Designing a minibinder against a Bacteroidota AAA family ATPase

How does a small protein grip a helical surface where charged, polar and greasy groups lie side by side? This site on a Bacteroidota AAA family ATPase mixes lysines, threonines and isoleucines, and any polar group that a binder covers gives up contact with water.

Target sequence: MTQRIIFIGGIHGVGKGTLSEKICATTGLIPLSASDLIKWHEVSPDGKNKKVDNILSTQERLLKGLKHTVHEDNAYLLDGHFCLLNKSNQPEKVPIETFVGIDPNIISVIVDDIAAIINRLKLRDGKEYDLNTLNEMQKLEVEYAKEISVQLNIPLIIIKNSDPKELIQLIIKRTAQ

Starting binder, 65 residues: MSEFEEIKRAHRENVRRQNREINEILRSGEAGTPEGARRLDAKLERLESQADAYLRAIREERAAQ

All structures here are predicted, and each outcome is computed from the modelled interface rather than measured. Each mutant carries one or more swaps in the binder and is compared with the working design, the best so far.

What does N19A, in the binder's first helix, do?

Prediction: A large loss. Asn19 hydrogen-bonds to the backbone of target Thr27 and rests against Ile172. Alanine's side chain cannot make that bond, a possible cause, but the mutant has no reliable placement to inspect.

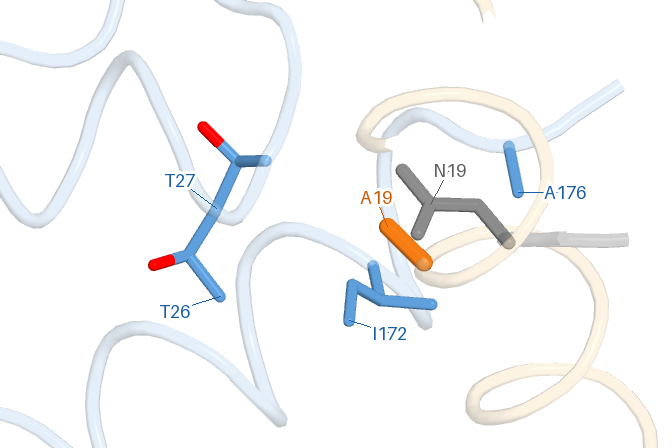
N19A laid onto the earlier pose, with the old side chain gray, the new one orange, and target Thr26, Thr27, Ile172 and Ala176 blue. In every panel, a dashed line is a polar contact in that particular model; a bond that most other predictions lack is treated as absent in the text.

How does I22D/A51L fare?

Prediction: It scores far below the working design. Binder Ile22 lies against target Ile172, and binder Ala51 against target Ala25 and Thr26. The mutant cannot be placed confidently. Charge beside a greasy residue, crowding by leucine, or both could be responsible.

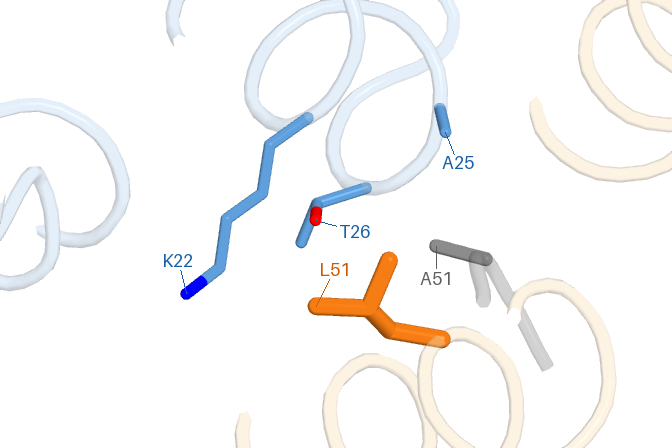
A51L beside target Lys22, Ala25 and Thr26.

What about E48Q, in the second helix?

Prediction: Essentially no change, and the swap is not kept. Glu48 forms a salt bridge with target Lys22. Glutamine loses that pairing but still touches the lysine and reaches target Ile168, suggesting that the charge is dispensable.

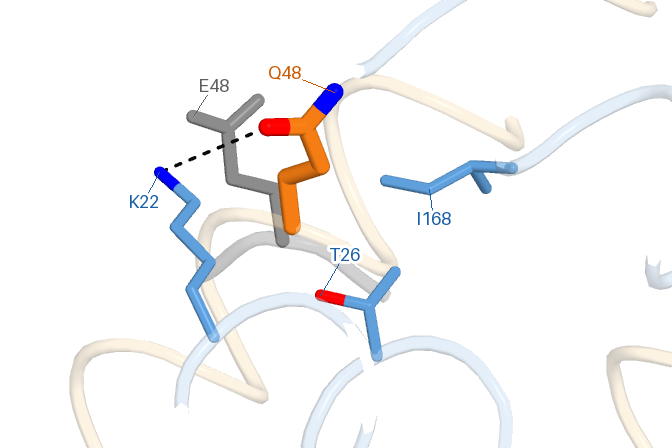
E48Q with target Lys22, Thr26 and Ile168.

Where does V15H/L26Q rank?

Prediction: It ranks worse. Where Val15 only touches target Thr27, histidine bonds to the backbone from Thr26 to Gly28. Binder residue 26 moves from target Lys173 to Ala176. The pose shifts, and binder Asn19 and Arg27 lose their backbone bonds, which may outweigh the new ones.

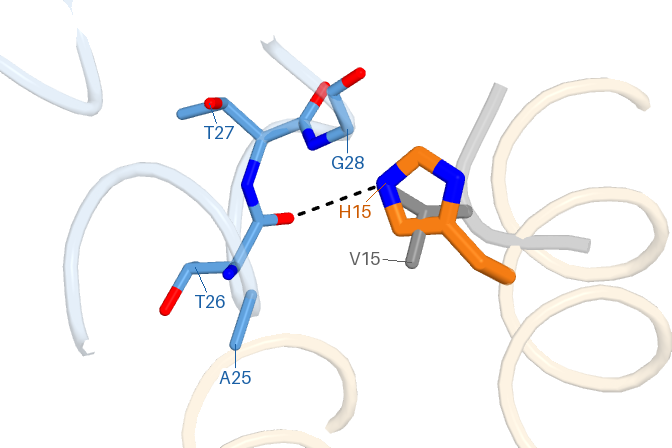
V15H alongside target Ala25 through Gly28.

What happens with N19W?

Prediction: Computed binding goes down sharply. No dependable pose emerges once tryptophan replaces the asparagine beside target Thr27 and Ile172. Together with alanine, this suggests that the position needs a moderately sized hydrogen-bonding group.

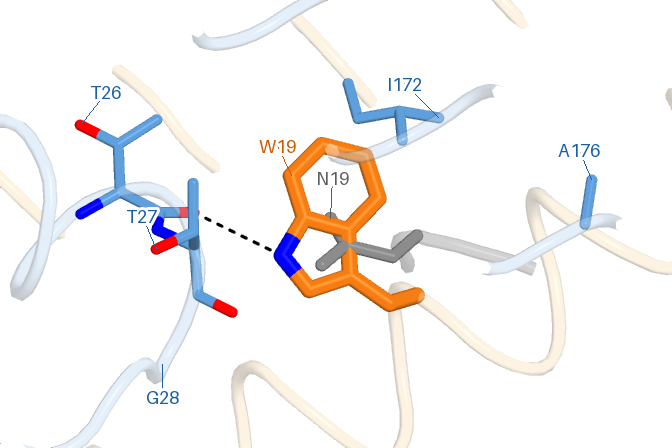
N19W among target Thr26, Thr27, Gly28, Ile172 and Ala176.

And E48N/A51K?

Prediction: The mutant scores below the working design. The binder sits differently: residue 48 leaves target Lys22, while residue 51 trades target Ala25 and Thr26 for Leu152 and Asn153. A long lysine may not fit alanine's place, though neither swap is tested alone.

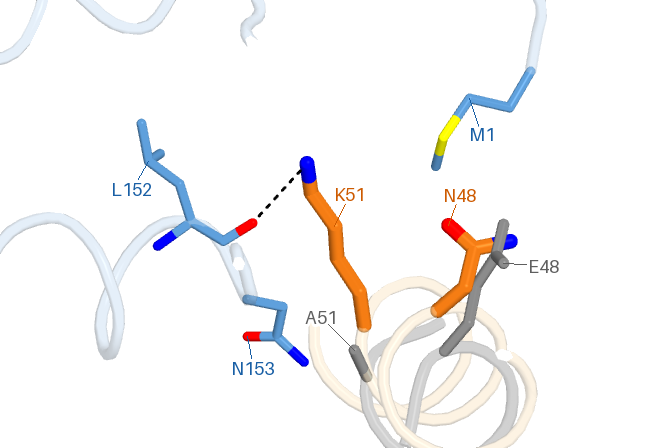
E48N/A51K with target Met1, Leu152 and Asn153, the old binder laid onto the new pose.

What is the effect of R20E?

Prediction: A loss. Arg20 leans on target Gln177, whereas glutamate finds no lasting partner. Binder Arg27 also loses its bond to the backbone of target Lys173, so the swap may loosen this end of the interface.

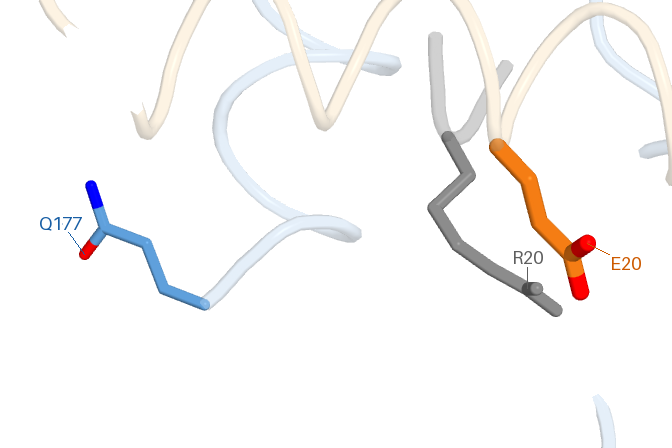
R20E near target Gln177.

How does N23Q/L26Q compare?

Prediction: It scores above the starting binder and becomes the working design. Asn23 and Leu26 simply touch target Ala176 and Lys173. Now Gln23 bonds to the target backbone at Ile172, Lys173 and Thr175, and Gln26 at Gln169 and Lys173. Glutamine's reach and amide tip plausibly suit this backbone, though the credit belongs to the pair. Elsewhere, binder Glu48 loses its salt bridge.

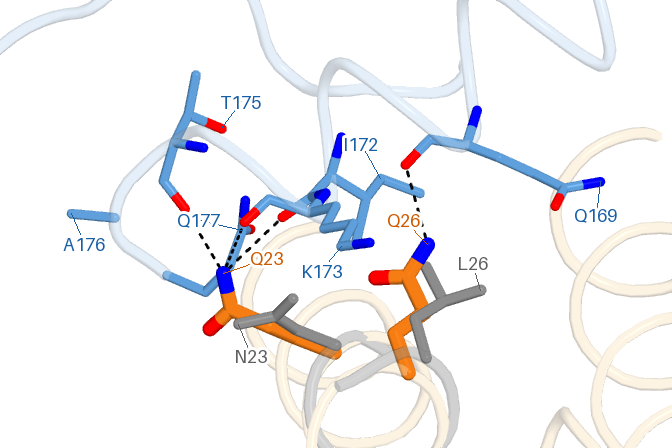
N23Q/L26Q with target Gln169, Ile172, Lys173 and Thr175 through Gln177.

What comes of H11W/Q26Y?

Prediction: It ranks about level and is set aside. Trp11 keeps histidine's bond to the backbone of target Ala25 and adds packing there. Tyr26 stays against target Lys173 but drops glutamine's backbone bonds. The effects may cancel, or both may be small.

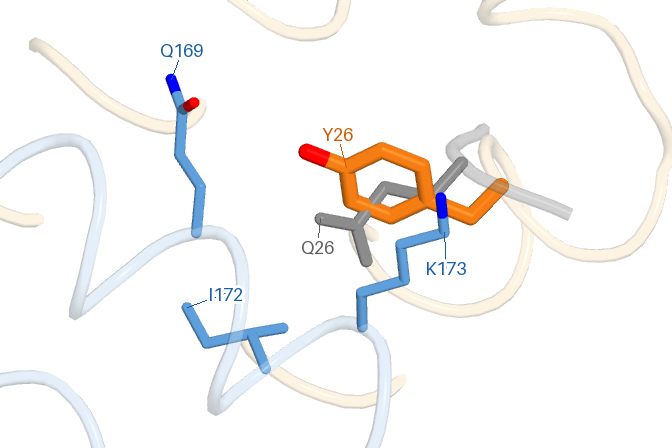
Q26Y beside target Gln169, Ile172 and Lys173.

What does D52P/L55F do?

Prediction: It ranks far worse. Proline removes Asp52's salt bridge to target Lys22, and Phe55 keeps leucine's contacts with target Glu21 and Ala25 but not Lys22. Proline also tends to disrupt helices, making it a likely but unproven cause.

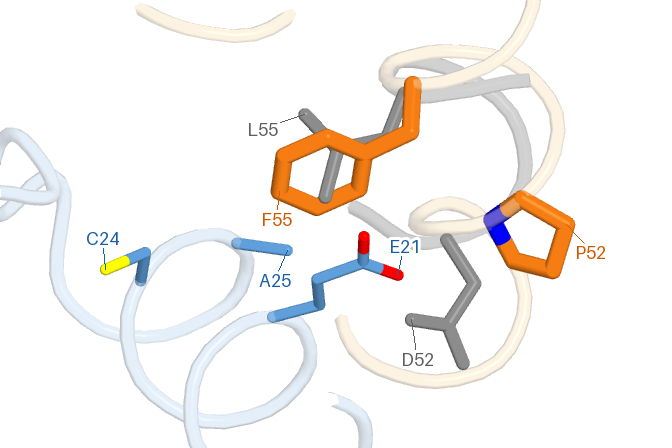
D52P/L55F with target Glu21, Cys24 and Ala25, the old binder laid onto the new pose.

How does E48L fare?

Prediction: Computed binding goes up, and the swap is carried forward. In the working design, Glu48 merely touches target Lys22. Leucine keeps that contact and adds target Thr26, Lys165 and Ile168, probably suiting their nonpolar carbons better than a charged group does. Binder Asp41 also regains a salt bridge to target Lys165.

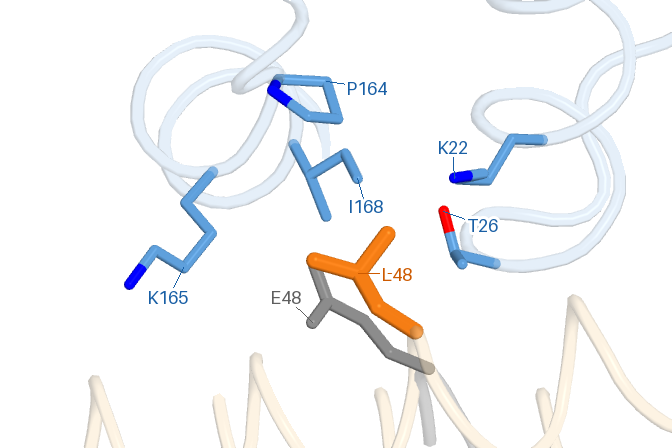
E48L among target Lys22, Thr26, Pro164, Lys165 and Ile168.

What about N19H/Q50D?

Prediction: A gain, so both swaps join the working design. His19 bonds to the backbone of target Thr26 instead of Thr27, and lies against Thr27 and Ile172. Its ring may combine hydrogen bonding with a useful amount of bulk. Binder residue 50 has no stable target contact before or after, but its contribution cannot be separated out.

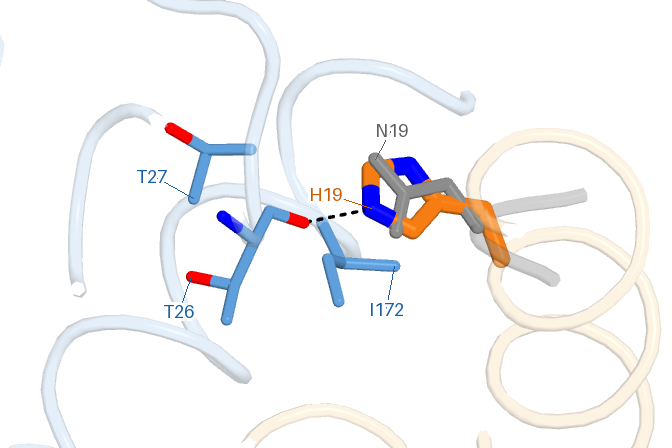
N19H with target Thr26, Thr27 and Ile172.

Where does L44M/L47Q land?

Prediction: It scores below the working design. Met44 adds target Ile168 to leucine's contacts with Lys165 and Gln169, and Gln47 adds a backbone bond at target Thr26. However, binder Leu48 loses target Thr26 and Ile168 while regaining Lys22, so the new contacts may come at a neighbor's expense.

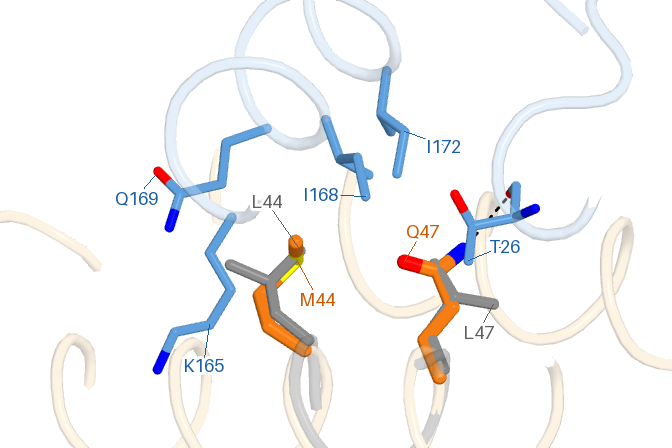
L44M/L47Q with target Thr26, Lys165, Ile168, Gln169 and Ile172.

What happens with Q23E?

Prediction: Computed binding holds about steady, and Gln23 stays. Glutamate preserves the packing against target Ile172 and Ala176 but cannot donate glutamine's hydrogen bond to the Ile172 backbone. That bond seems not to be essential in this design.

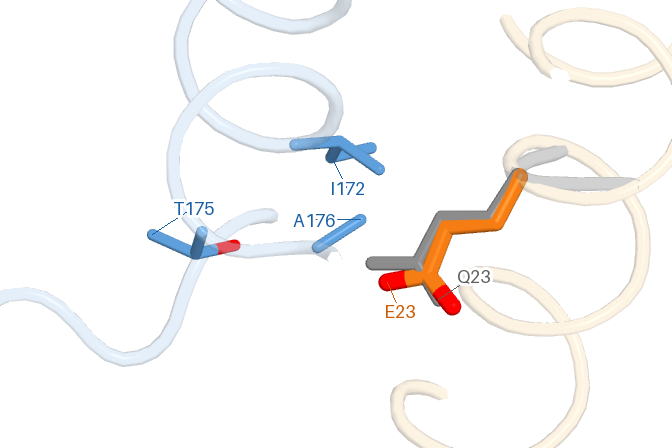
Q23E beside target Ile172, Thr175 and Ala176.

And E45Q/A51G?

Prediction: No clear difference, and neither swap is kept. Gln45 gives up glutamate's salt bridge and only grazes target Lys165. Gly51 just brushes target Ala25, where alanine makes steady contact. The contacts do not explain why this costs so little.

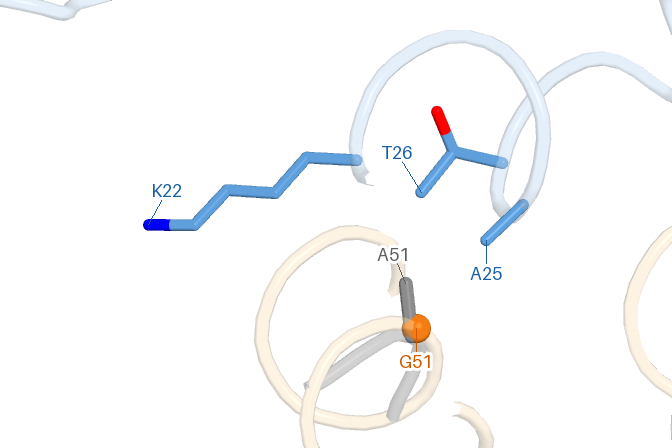
A51G near target Lys22, Ala25 and Thr26.

How does L48M compare?

Prediction: It ranks about the same, so leucine remains. Methionine also covers target Pro164, Lys165 and Ile168, exchanging Thr26 for Lys22. Either nonpolar side chain appears to suit the patch.

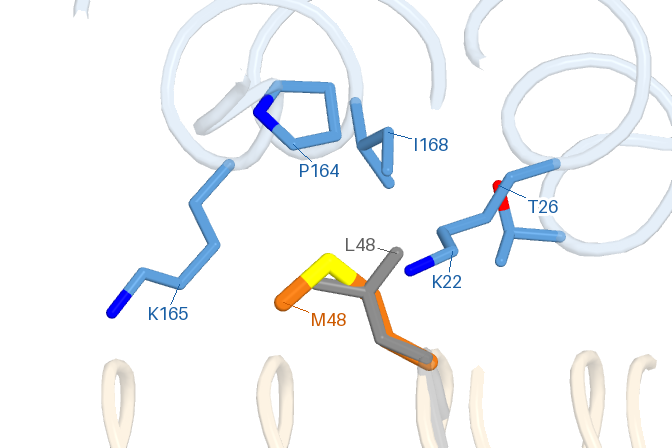
L48M among target Lys22, Thr26, Pro164, Lys165 and Ile168.

The best design overall carries N19H/N23Q/L26Q/E48L/Q50D. It scores far above the start, and its interface is predicted with confidence.

Final sequence: MSEFEEIKRAHRENVRRQHREIQEIQRSGEAGTPEGARRLDAKLERLLSDADAYLRAIREERAAQ

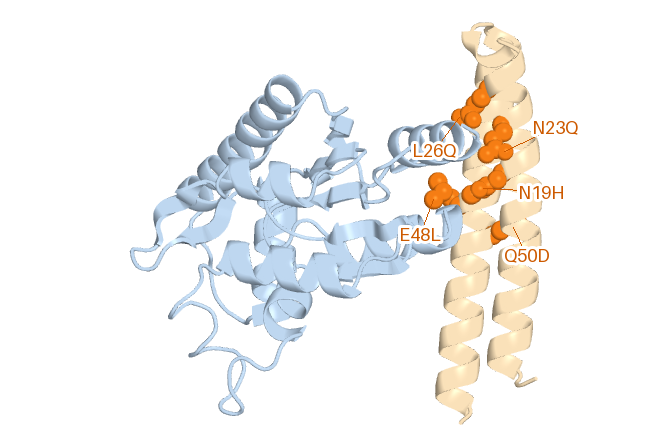
The final complex, with the target pale blue, the binder pale orange, and side chains that differ from the start as orange spheres.

What does this target want from a binder?

On the binder's first helix, the predictions favor polar side chains that reach the target's backbone. Position 19 accepts asparagine or histidine beside target Thr27 and Ile172. Glutamines at 23 and 26 bring a predicted gain together, although mutants lacking the backbone bonds of one or the other can rank level.

On the second helix, they favor leucine or methionine at 48, against target Pro164, Lys165 and Ile168, and a small residue at 51, facing target Ala25. The best design also retains binder Ile22, Leu44, Leu47 and Leu55 for packing, and Asp52 opposite target Lys22, though these are tested only in paired swaps.

The predictions argue against alanine or tryptophan at binder position 19 and glutamate at 20. Less certainly, since each comes with another swap, they disfavor aspartate at 22, bulky residues at 51 and proline at 52. An added hydrogen bond is no guarantee of a predicted gain when existing contacts are lost along the way.